Target, an ABC transporter ATPase from a Gemmatimonadota bacterium (possibly a single domain): MTLIPFSQLPDKSQLWVFGIERSLTEVEERNFVNNLDDFLETWAAHGEVMICGREVTSSRFLFVAVDLTSVPPSGCSIDGLVHFLKKQELGLDLKIIDNSPVWYRSKEGIERVSRGEFRELVLDGIVTETSTVFDTGISRLSELRKGQWEKCARDSWHKTFFRK

Starting minibinder, 65 residues: METAEELLERFKESDDQKAFAEEFLEKFPDHELAEEFKEKMKDPEFNASQIYQKVLMYVLEKQSQ

Backbone model:
Amino acid sequence: MTLIPFSQLPDKSQLWVFGIERSLTEVEERNFVNNLDDFLETWAAHGEVMICGREVTSSRFLFVAVDLTSVPPSGCSIDGLVHFLKKQELGLDLKIIDNSPVWYRSKEGIERVSRGEFRELVLDGIVTETSTVFDTGISRLSELRKGQWEKCARDSWHKTFFRK
Amino acid sequence: METAEELLERFKESDDQKAFAEEFLEKFPDHELAEEFKEKMKDPEFNASQIYQKVLMYVLEKQSQ
């Protein structure tokens, strides 16, 4: 009831994006999603369950969204989600809640690098203003649906790496 | 001086996630995540609760030793 199909959430839903350090195997993903759905079914703010959805891509990203027209999230609800994901890291032996990396597309696929490494790639001309980056800071489901998840670096907060 | 962890705790039961984001940027302007957040906050439609989540993740990751 409170966990609904991701496609049915309104465009103005709050969105969170989590990068998964490596691709999950089929078994890992199935177990992760089952555990996540159990958590989300009772995920609440101030004792009231939220209307939410989730989507995991085989390429390494978790999207979680909440319908803001019902019960909006609180700090405690956000704490709950983050701590749930931290617990999954132990079972999977990988990082999910580490948001210091930057994500970009190379010839090899989706790359996850430190901000320092990204700066070096920019200085070396390997990453440019027209390179595709993944914006894990998008906050509205409408942004994901409009394709604003993947964008040129100059159109993202990543443009700050090209100043000076 | 109030730390980022202490600021998170003050806002844990708050509905005002935008106030958290504004206070974080005021107190920690040189934080490695601050440039990203400053750019995001230029968009009036940006949902600032995103910043609470990202700061929480950062603090917990630093404690993972």

All structures and outcomes described here were computed from models of the binding interface, not measured.

## Candidate 1: K12→E + L56→G

In the starting binder, K12 in helix 1 formed a salt bridge with target D79, and L56 in helix 4 rested against target D79 and V82. The double mutant was a far poorer predicted binder and could not be placed reliably on the target. Glutamate probably repelled D79, while glycine removed a nonpolar side chain and may have loosened the helix. The starting design remained the current lead.

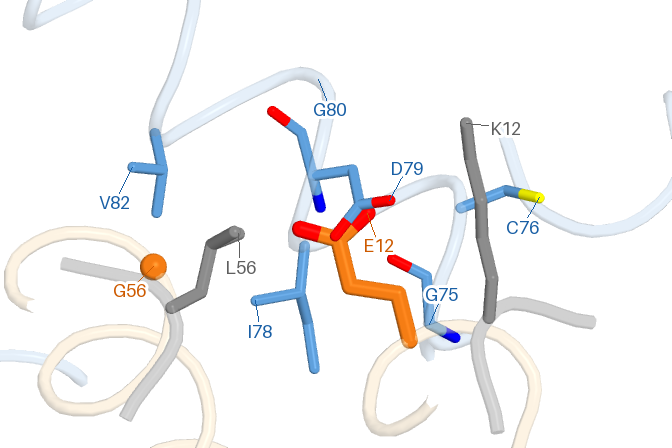
K12→E + L56→G laid onto the earlier pose near target C76, D79 and V82, with old side chains gray, new ones orange and target residues blue. These views use one predicted model apiece and draw its polar contacts as dashes; the text follows the consensus of the predictions, so the two can differ.

## Candidate 2: K54→Q

Binder K54, in helix 4, lay against target N99, hydrogen-bonded to it through the binder backbone, and also bonded to the backbone of target T136. With glutamine, computed binding went up. Q54 kept the backbone bond and exchanged the T136 contact for a side-chain hydrogen bond to N99, suggesting that a neutral amide paired well with this asparagine. The candidate became the current lead.

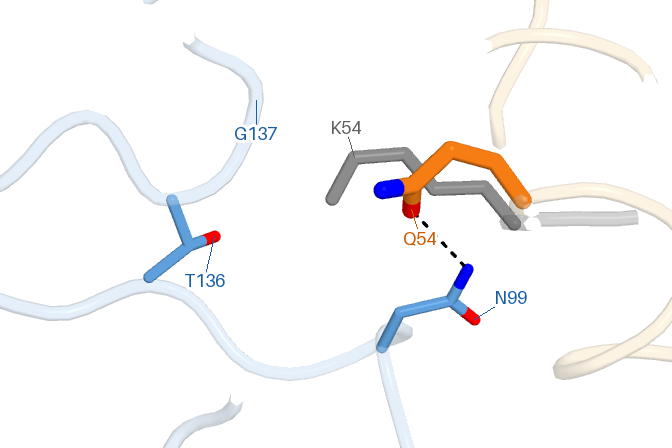
K54→Q beside target N99, T136 and G137.

## Candidate 3: E35→W + M57→I

Binder E35 in helix 3 only grazed target T160, whereas M57 in helix 4 reached target F18, V82, I97 and N99. The pair underperformed the current lead by a wide margin in silico. W35 settled against T160, but I57 lost F18 and N99. A shorter, branched side chain probably could not fill the space as methionine had, although neither mutation was tested alone.

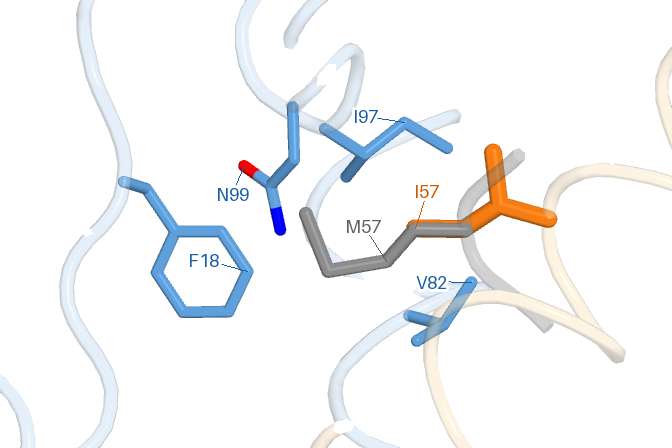
M57→I among target F18, V82, I97 and N99.

## Candidate 4: E36→D

In binder helix 3, E36 made a salt bridge with target R115 and leaned on target W157. Shortening it was predicted to be harmful. D36 held no lasting contact, and binder E39 also lost its hold on target W157, K159 and T160. The negative charge apparently needed the extra methylene group of glutamate to reach its partner.

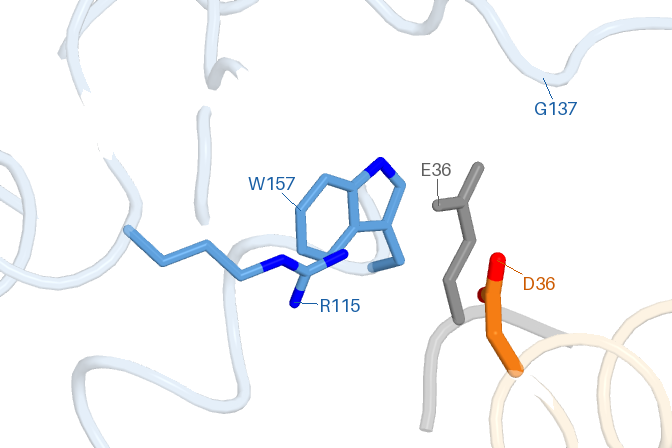
E36→D with target R115, G137 and W157.

## Candidate 5: L33→T + K40→T

Both mutations fell in binder helix 3, where L33 brushed target N99 and R115, and K40 formed a salt bridge with target D135 while lying against G137. Computed binding went down. T33 made no persistent contact, and T40 only skimmed G137. Loss of the salt bridge was a plausible cause, though the change at position 33 may have contributed.

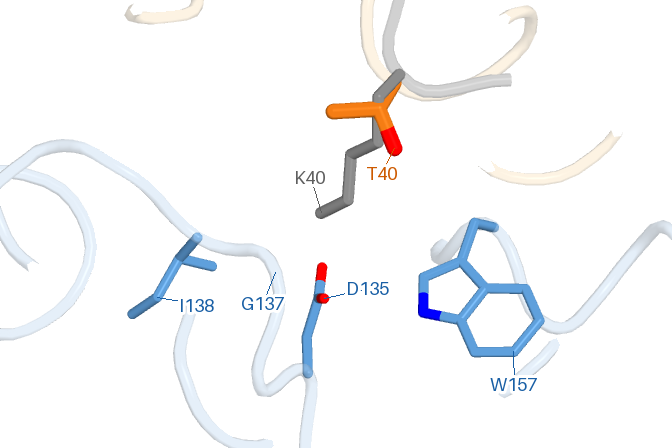
K40→T near target D135 and G137.

## Candidate 6: E35→D + Q53→R

Binder E35 had only slight contact with target T160, while Q53 in helix 4 lay against target W16 and I78. Computed binding was essentially unchanged, and the current lead was retained. D35 met T160, and R53 kept the glutamine's contacts while adding target F18 and hydrogen bonds to the backbone of target V17 and T136. The cost of partly burying a charge may have offset these gains.

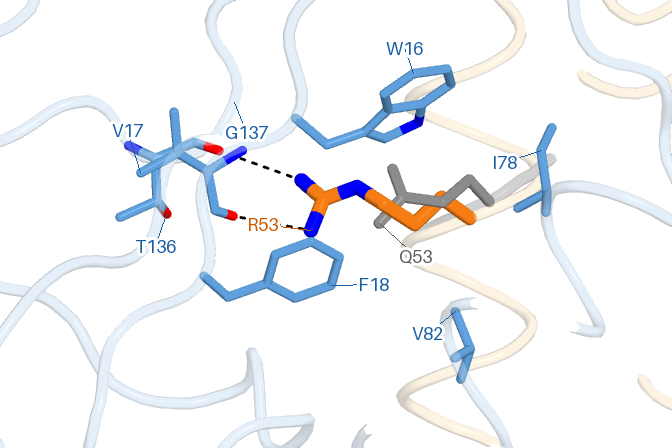
Q53→R with target W16, V17, F18, I78 and T136.

## Candidate 7: E36→L

Leucine replaced binder E36, which paired with target R115 and touched target W157. The candidate was expected to be a much weaker binder. L36 still touched W157 but could not form the salt bridge, and binder S64 lost its hydrogen bond to target K86. Together with E36→D, this suggested that the position needed both charge and reach.

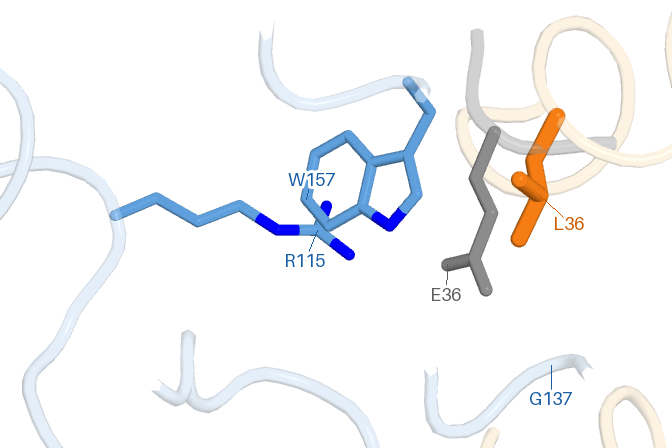
E36→L beside target R115 and W157.

## Candidate 8: K12→F + Q53→H

Binder K12 touched target C76 and paired with D79, while binder Q53 rested on target W16 and I78. Computed binding fell sharply, and the model gave no dependable arrangement of the complex. Phenylalanine could not have preserved the salt bridge, and either rigid ring may have fitted badly where a flexible chain had been.

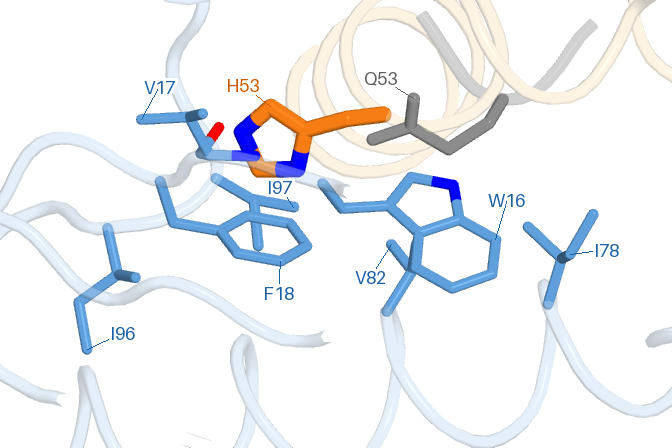
Q53→H laid onto the earlier pose among target W16, F18, I78 and V82.

## Candidate 9: S49→T

Binder S49, early in helix 4, was hydrogen-bonded to target Q14. Threonine was predicted to be harmless but offered no advantage, so it was not carried forward. T49 made the same bond, suggesting that the site accepted an extra methyl group beside the hydroxyl.

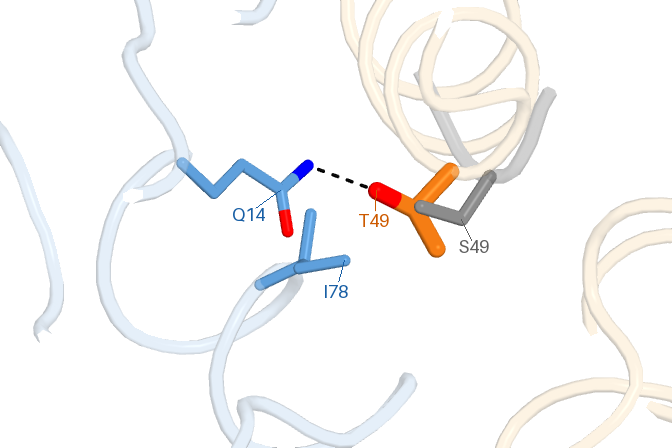
S49→T with target Q14 and I78.

## Candidate 10: K12→Q + E45→K

Binder K12 contacted target C76 and D79, and the binder loop residue E45 lay against target R140, bonding to it through the loop's backbone. This candidate underperformed in silico. Neither new residue held on to the target, and binder D43 lost a salt bridge with R140. Neutralizing position 12 and placing a positive charge near an arginine could each have weakened the modelled interface.

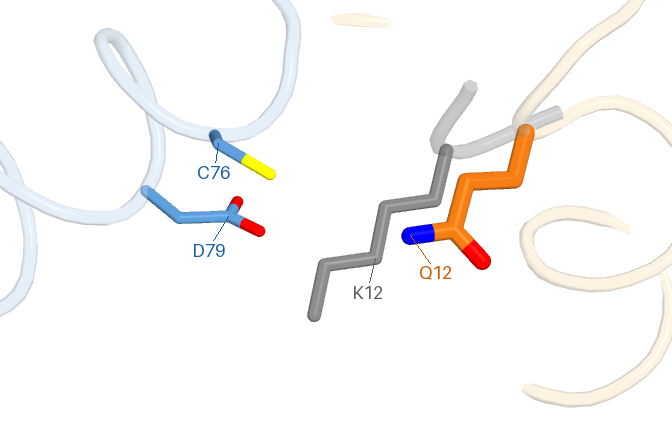
K12→Q near target C76 and D79.

## Candidate 11: K40→Y

Tyrosine took the place of binder K40, the salt-bridge partner of target D135 and a neighbor of target G137. The mutation was predicted to be very harmful, leaving the binder's placement uncertain. Like threonine, tyrosine lacked a positive charge to offer D135, and its bulky ring may also have crowded the target loop.

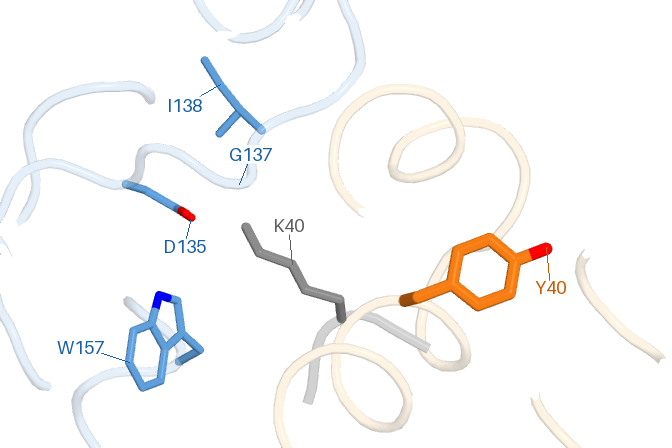
K40→Y laid onto the earlier pose near target D135, G137 and W157.

## Candidate 12: L33→F + E39→D

Binder L33 lightly touched target N99 and R115. Farther along helix 3, E39 lay against target W157 and T160 and formed salt bridges with K159 and R163. The candidate roughly matched the current lead in silico and was set aside. F33 fitted against target N99, S100 and R115, while D39 retained only W157 and K159. A gain may have balanced a loss, or both effects may have been small.

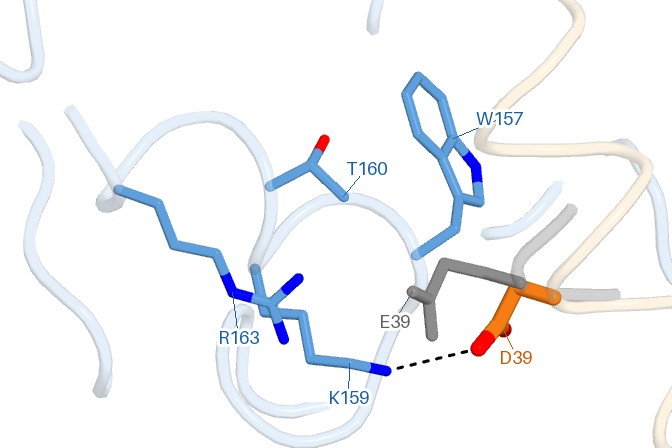
E39→D with target W157, K159, T160 and R163.

## Candidate 13: Q17→F + Q50→N

Binder Q17 in helix 2 had no regular partner on the target. Q50 in helix 4 touched target S139 and hydrogen-bonded to the backbone of target L15 and I138. The double mutant was a better predicted binder and became the current lead. F17 covered target S74, G75 and I78, while N50 kept I138 and S139 but lost L15. The new nonpolar contact was a plausible source of the gain, but the mutations were not tested separately.

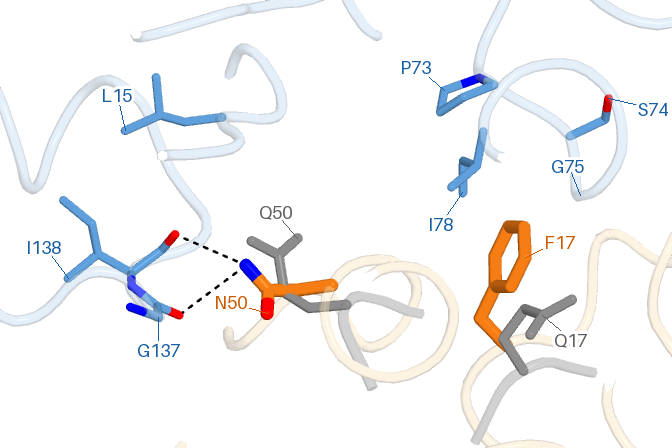
Q17→F + Q50→N with target L15, S74, G75, I78 and I138.

## Candidate 14: F11→A + E61→V

Binder F11 in helix 1 made glancing contact with target G75. E61 in helix 4 formed a salt bridge with target K95 but also sat near the acidic target residues E89 and D98. The candidate outperformed the current lead in silico and replaced it. V61 nestled against target I97 and D98. A11 made no lasting contact, although binder K12 and D15 gained contacts with G75. Relief of charge repulsion and a closer fit around G75 may both have helped.

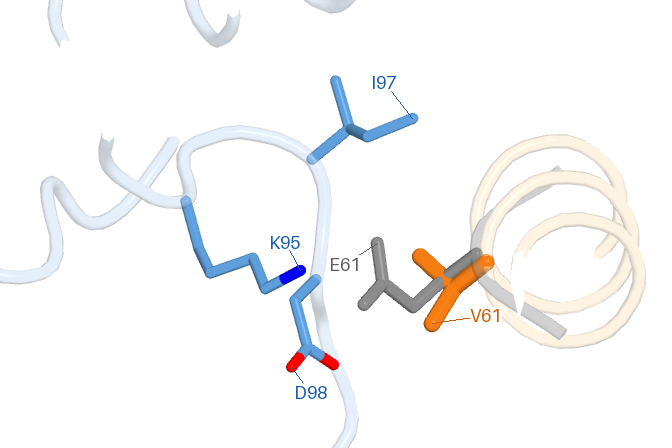
E61→V beside target K95, I97 and D98.

## Candidate 15: F46→M

Binder F46, in the loop before helix 4, rested on target S139. With methionine, computed binding dropped steeply. M46 touched target R140 instead, the binder shifted, and its K12 lost close contact with target G75, C76 and D79. The aromatic ring may have braced the loop and thereby oriented distant parts of the interface.

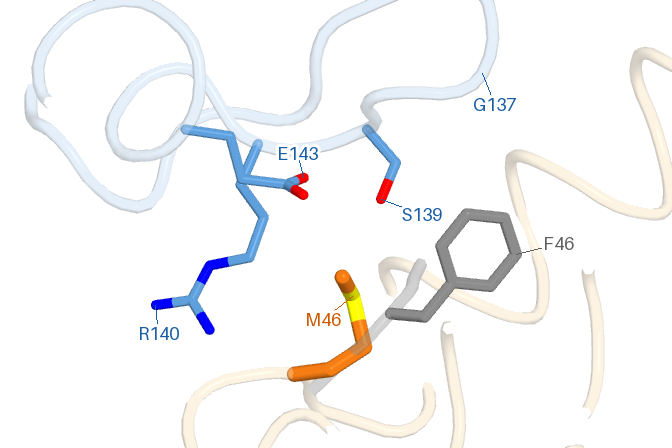
F46→M near target S139, R140 and E143.

## Candidate 16: K12→W + E32→Y

Binder K12 lay across target G75, C76 and D79, forming a salt bridge with the last, while the backbone of binder loop residue E32 bonded to target R115. The candidate was a far poorer predicted binder, with no trustworthy bound structure. Removing the lysine again coincided with a decline, consistent with a need for its charge, though Y32 could have shared the blame.

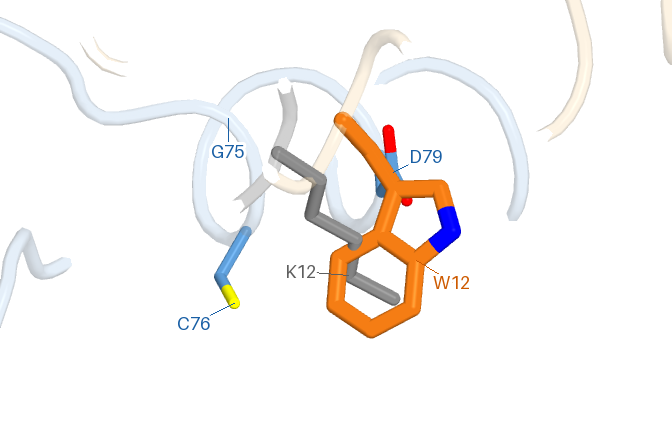
K12→W laid onto the earlier pose beside target G75, C76 and D79.

## Candidate 17: D15→G

Binder loop residue D15 touched target S74 and hydrogen-bonded to target H46 and the backbone of G75. Computed binding stayed about level, and the current lead stood. G15 gave up these contacts, while binder S64 gained a bond to target K86. The aspartate's bonds may have been worth little more than the bonds to water they replaced.

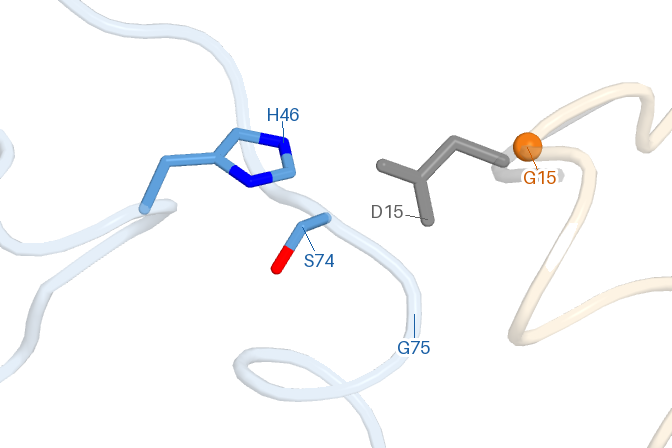
D15→G with target H46, S74 and G75.

## Candidate 18: E39→Y + L56→F

Binder E39 paired with target K159 and R163, and binder L56 fitted against target D79 and V82. The double mutant was expected to be a much weaker binder, and its position on the target could not be established. Unlike the aspartate tried earlier, tyrosine removed the charge at position 39, and phenylalanine may have been too large at position 56.

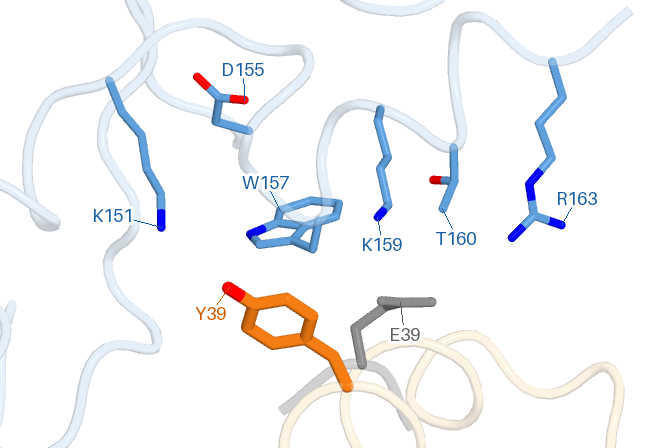
E39→Y laid onto the earlier pose near target W157, K159, T160 and R163.

## Candidate 19: Q53→L + Q54→K

In binder helix 4, Q53 contacted target W16, F18 and I78, and Q54 hydrogen-bonded to target N99. The pair performed about as well as the current lead in silico and was not adopted. L53 kept the glutamine's contacts and added target V82, while K54 contacted N99 and bonded to target T136. Since glutamine had earlier been favored at position 54, a benefit from leucine may have masked the cost of restoring lysine.

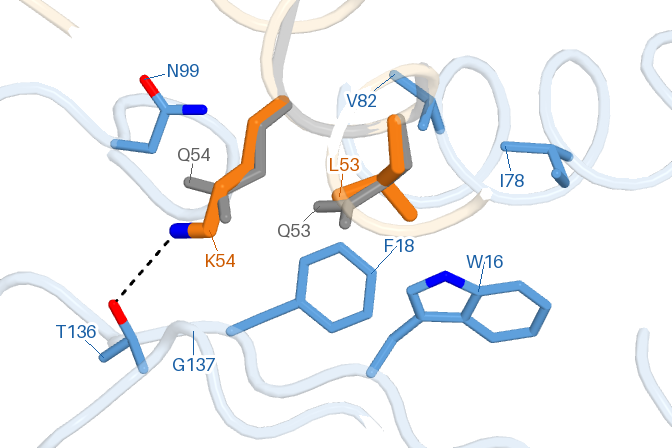
Q53→L + Q54→K among target W16, F18, V82, N99 and T136.

## The final design and the target's preferences

Candidate 14 was the best design overall and a far better predicted binder than the start. It carried F11→A + Q17→F + Q50→N + K54→Q + E61→V.

Final sequence: METAEELLERAKESDDFKAFAEEFLEKFPDHELAEEFKEKMKDPEFNASNIYQQVLMYVLVKQSQ

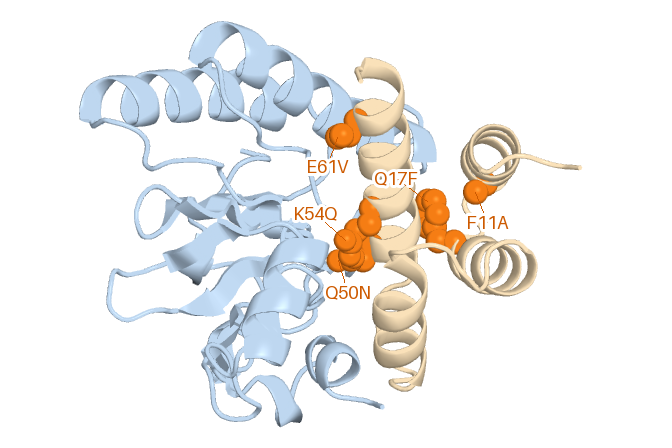
The final complex, with the target pale blue, the binder pale orange and side chains that differ from the start as orange spheres.

The predictions favored a largely nonpolar face on binder helix 4, with L56, the long, flexible M57, L60 and V61 covering the region around target F18, V82 and I97. They also favored a neutral amide at binder position 54, beside target N99. An aromatic ring at position 17 and valine at position 61 each belonged to a favorable pair, so their individual contributions remained uncertain.

Around this face, the predictions favored long side chains of complementary charge: binder K12 for target D79, binder E36 for target R115, binder K40 for target D135, and an acidic residue at binder position 39 for target K159. Phenylalanine was preferred at position 46, apparently to hold the binder's orientation. Single mutations supported these choices at positions 36, 40 and 46, whereas the evidence at 12, 39, 56 and 57 came only from pairs. Positions 15 and 49 were more forgiving, and position 53 accepted arginine or leucine in the combinations tried.

The predictions argued against removing those salt-bridging charges, shortening E36, or putting aromatic rings at binder positions 12, 39 or 40. More tentatively, they disfavored glycine or phenylalanine at position 56, isoleucine at position 57, and a positive charge next to target R140.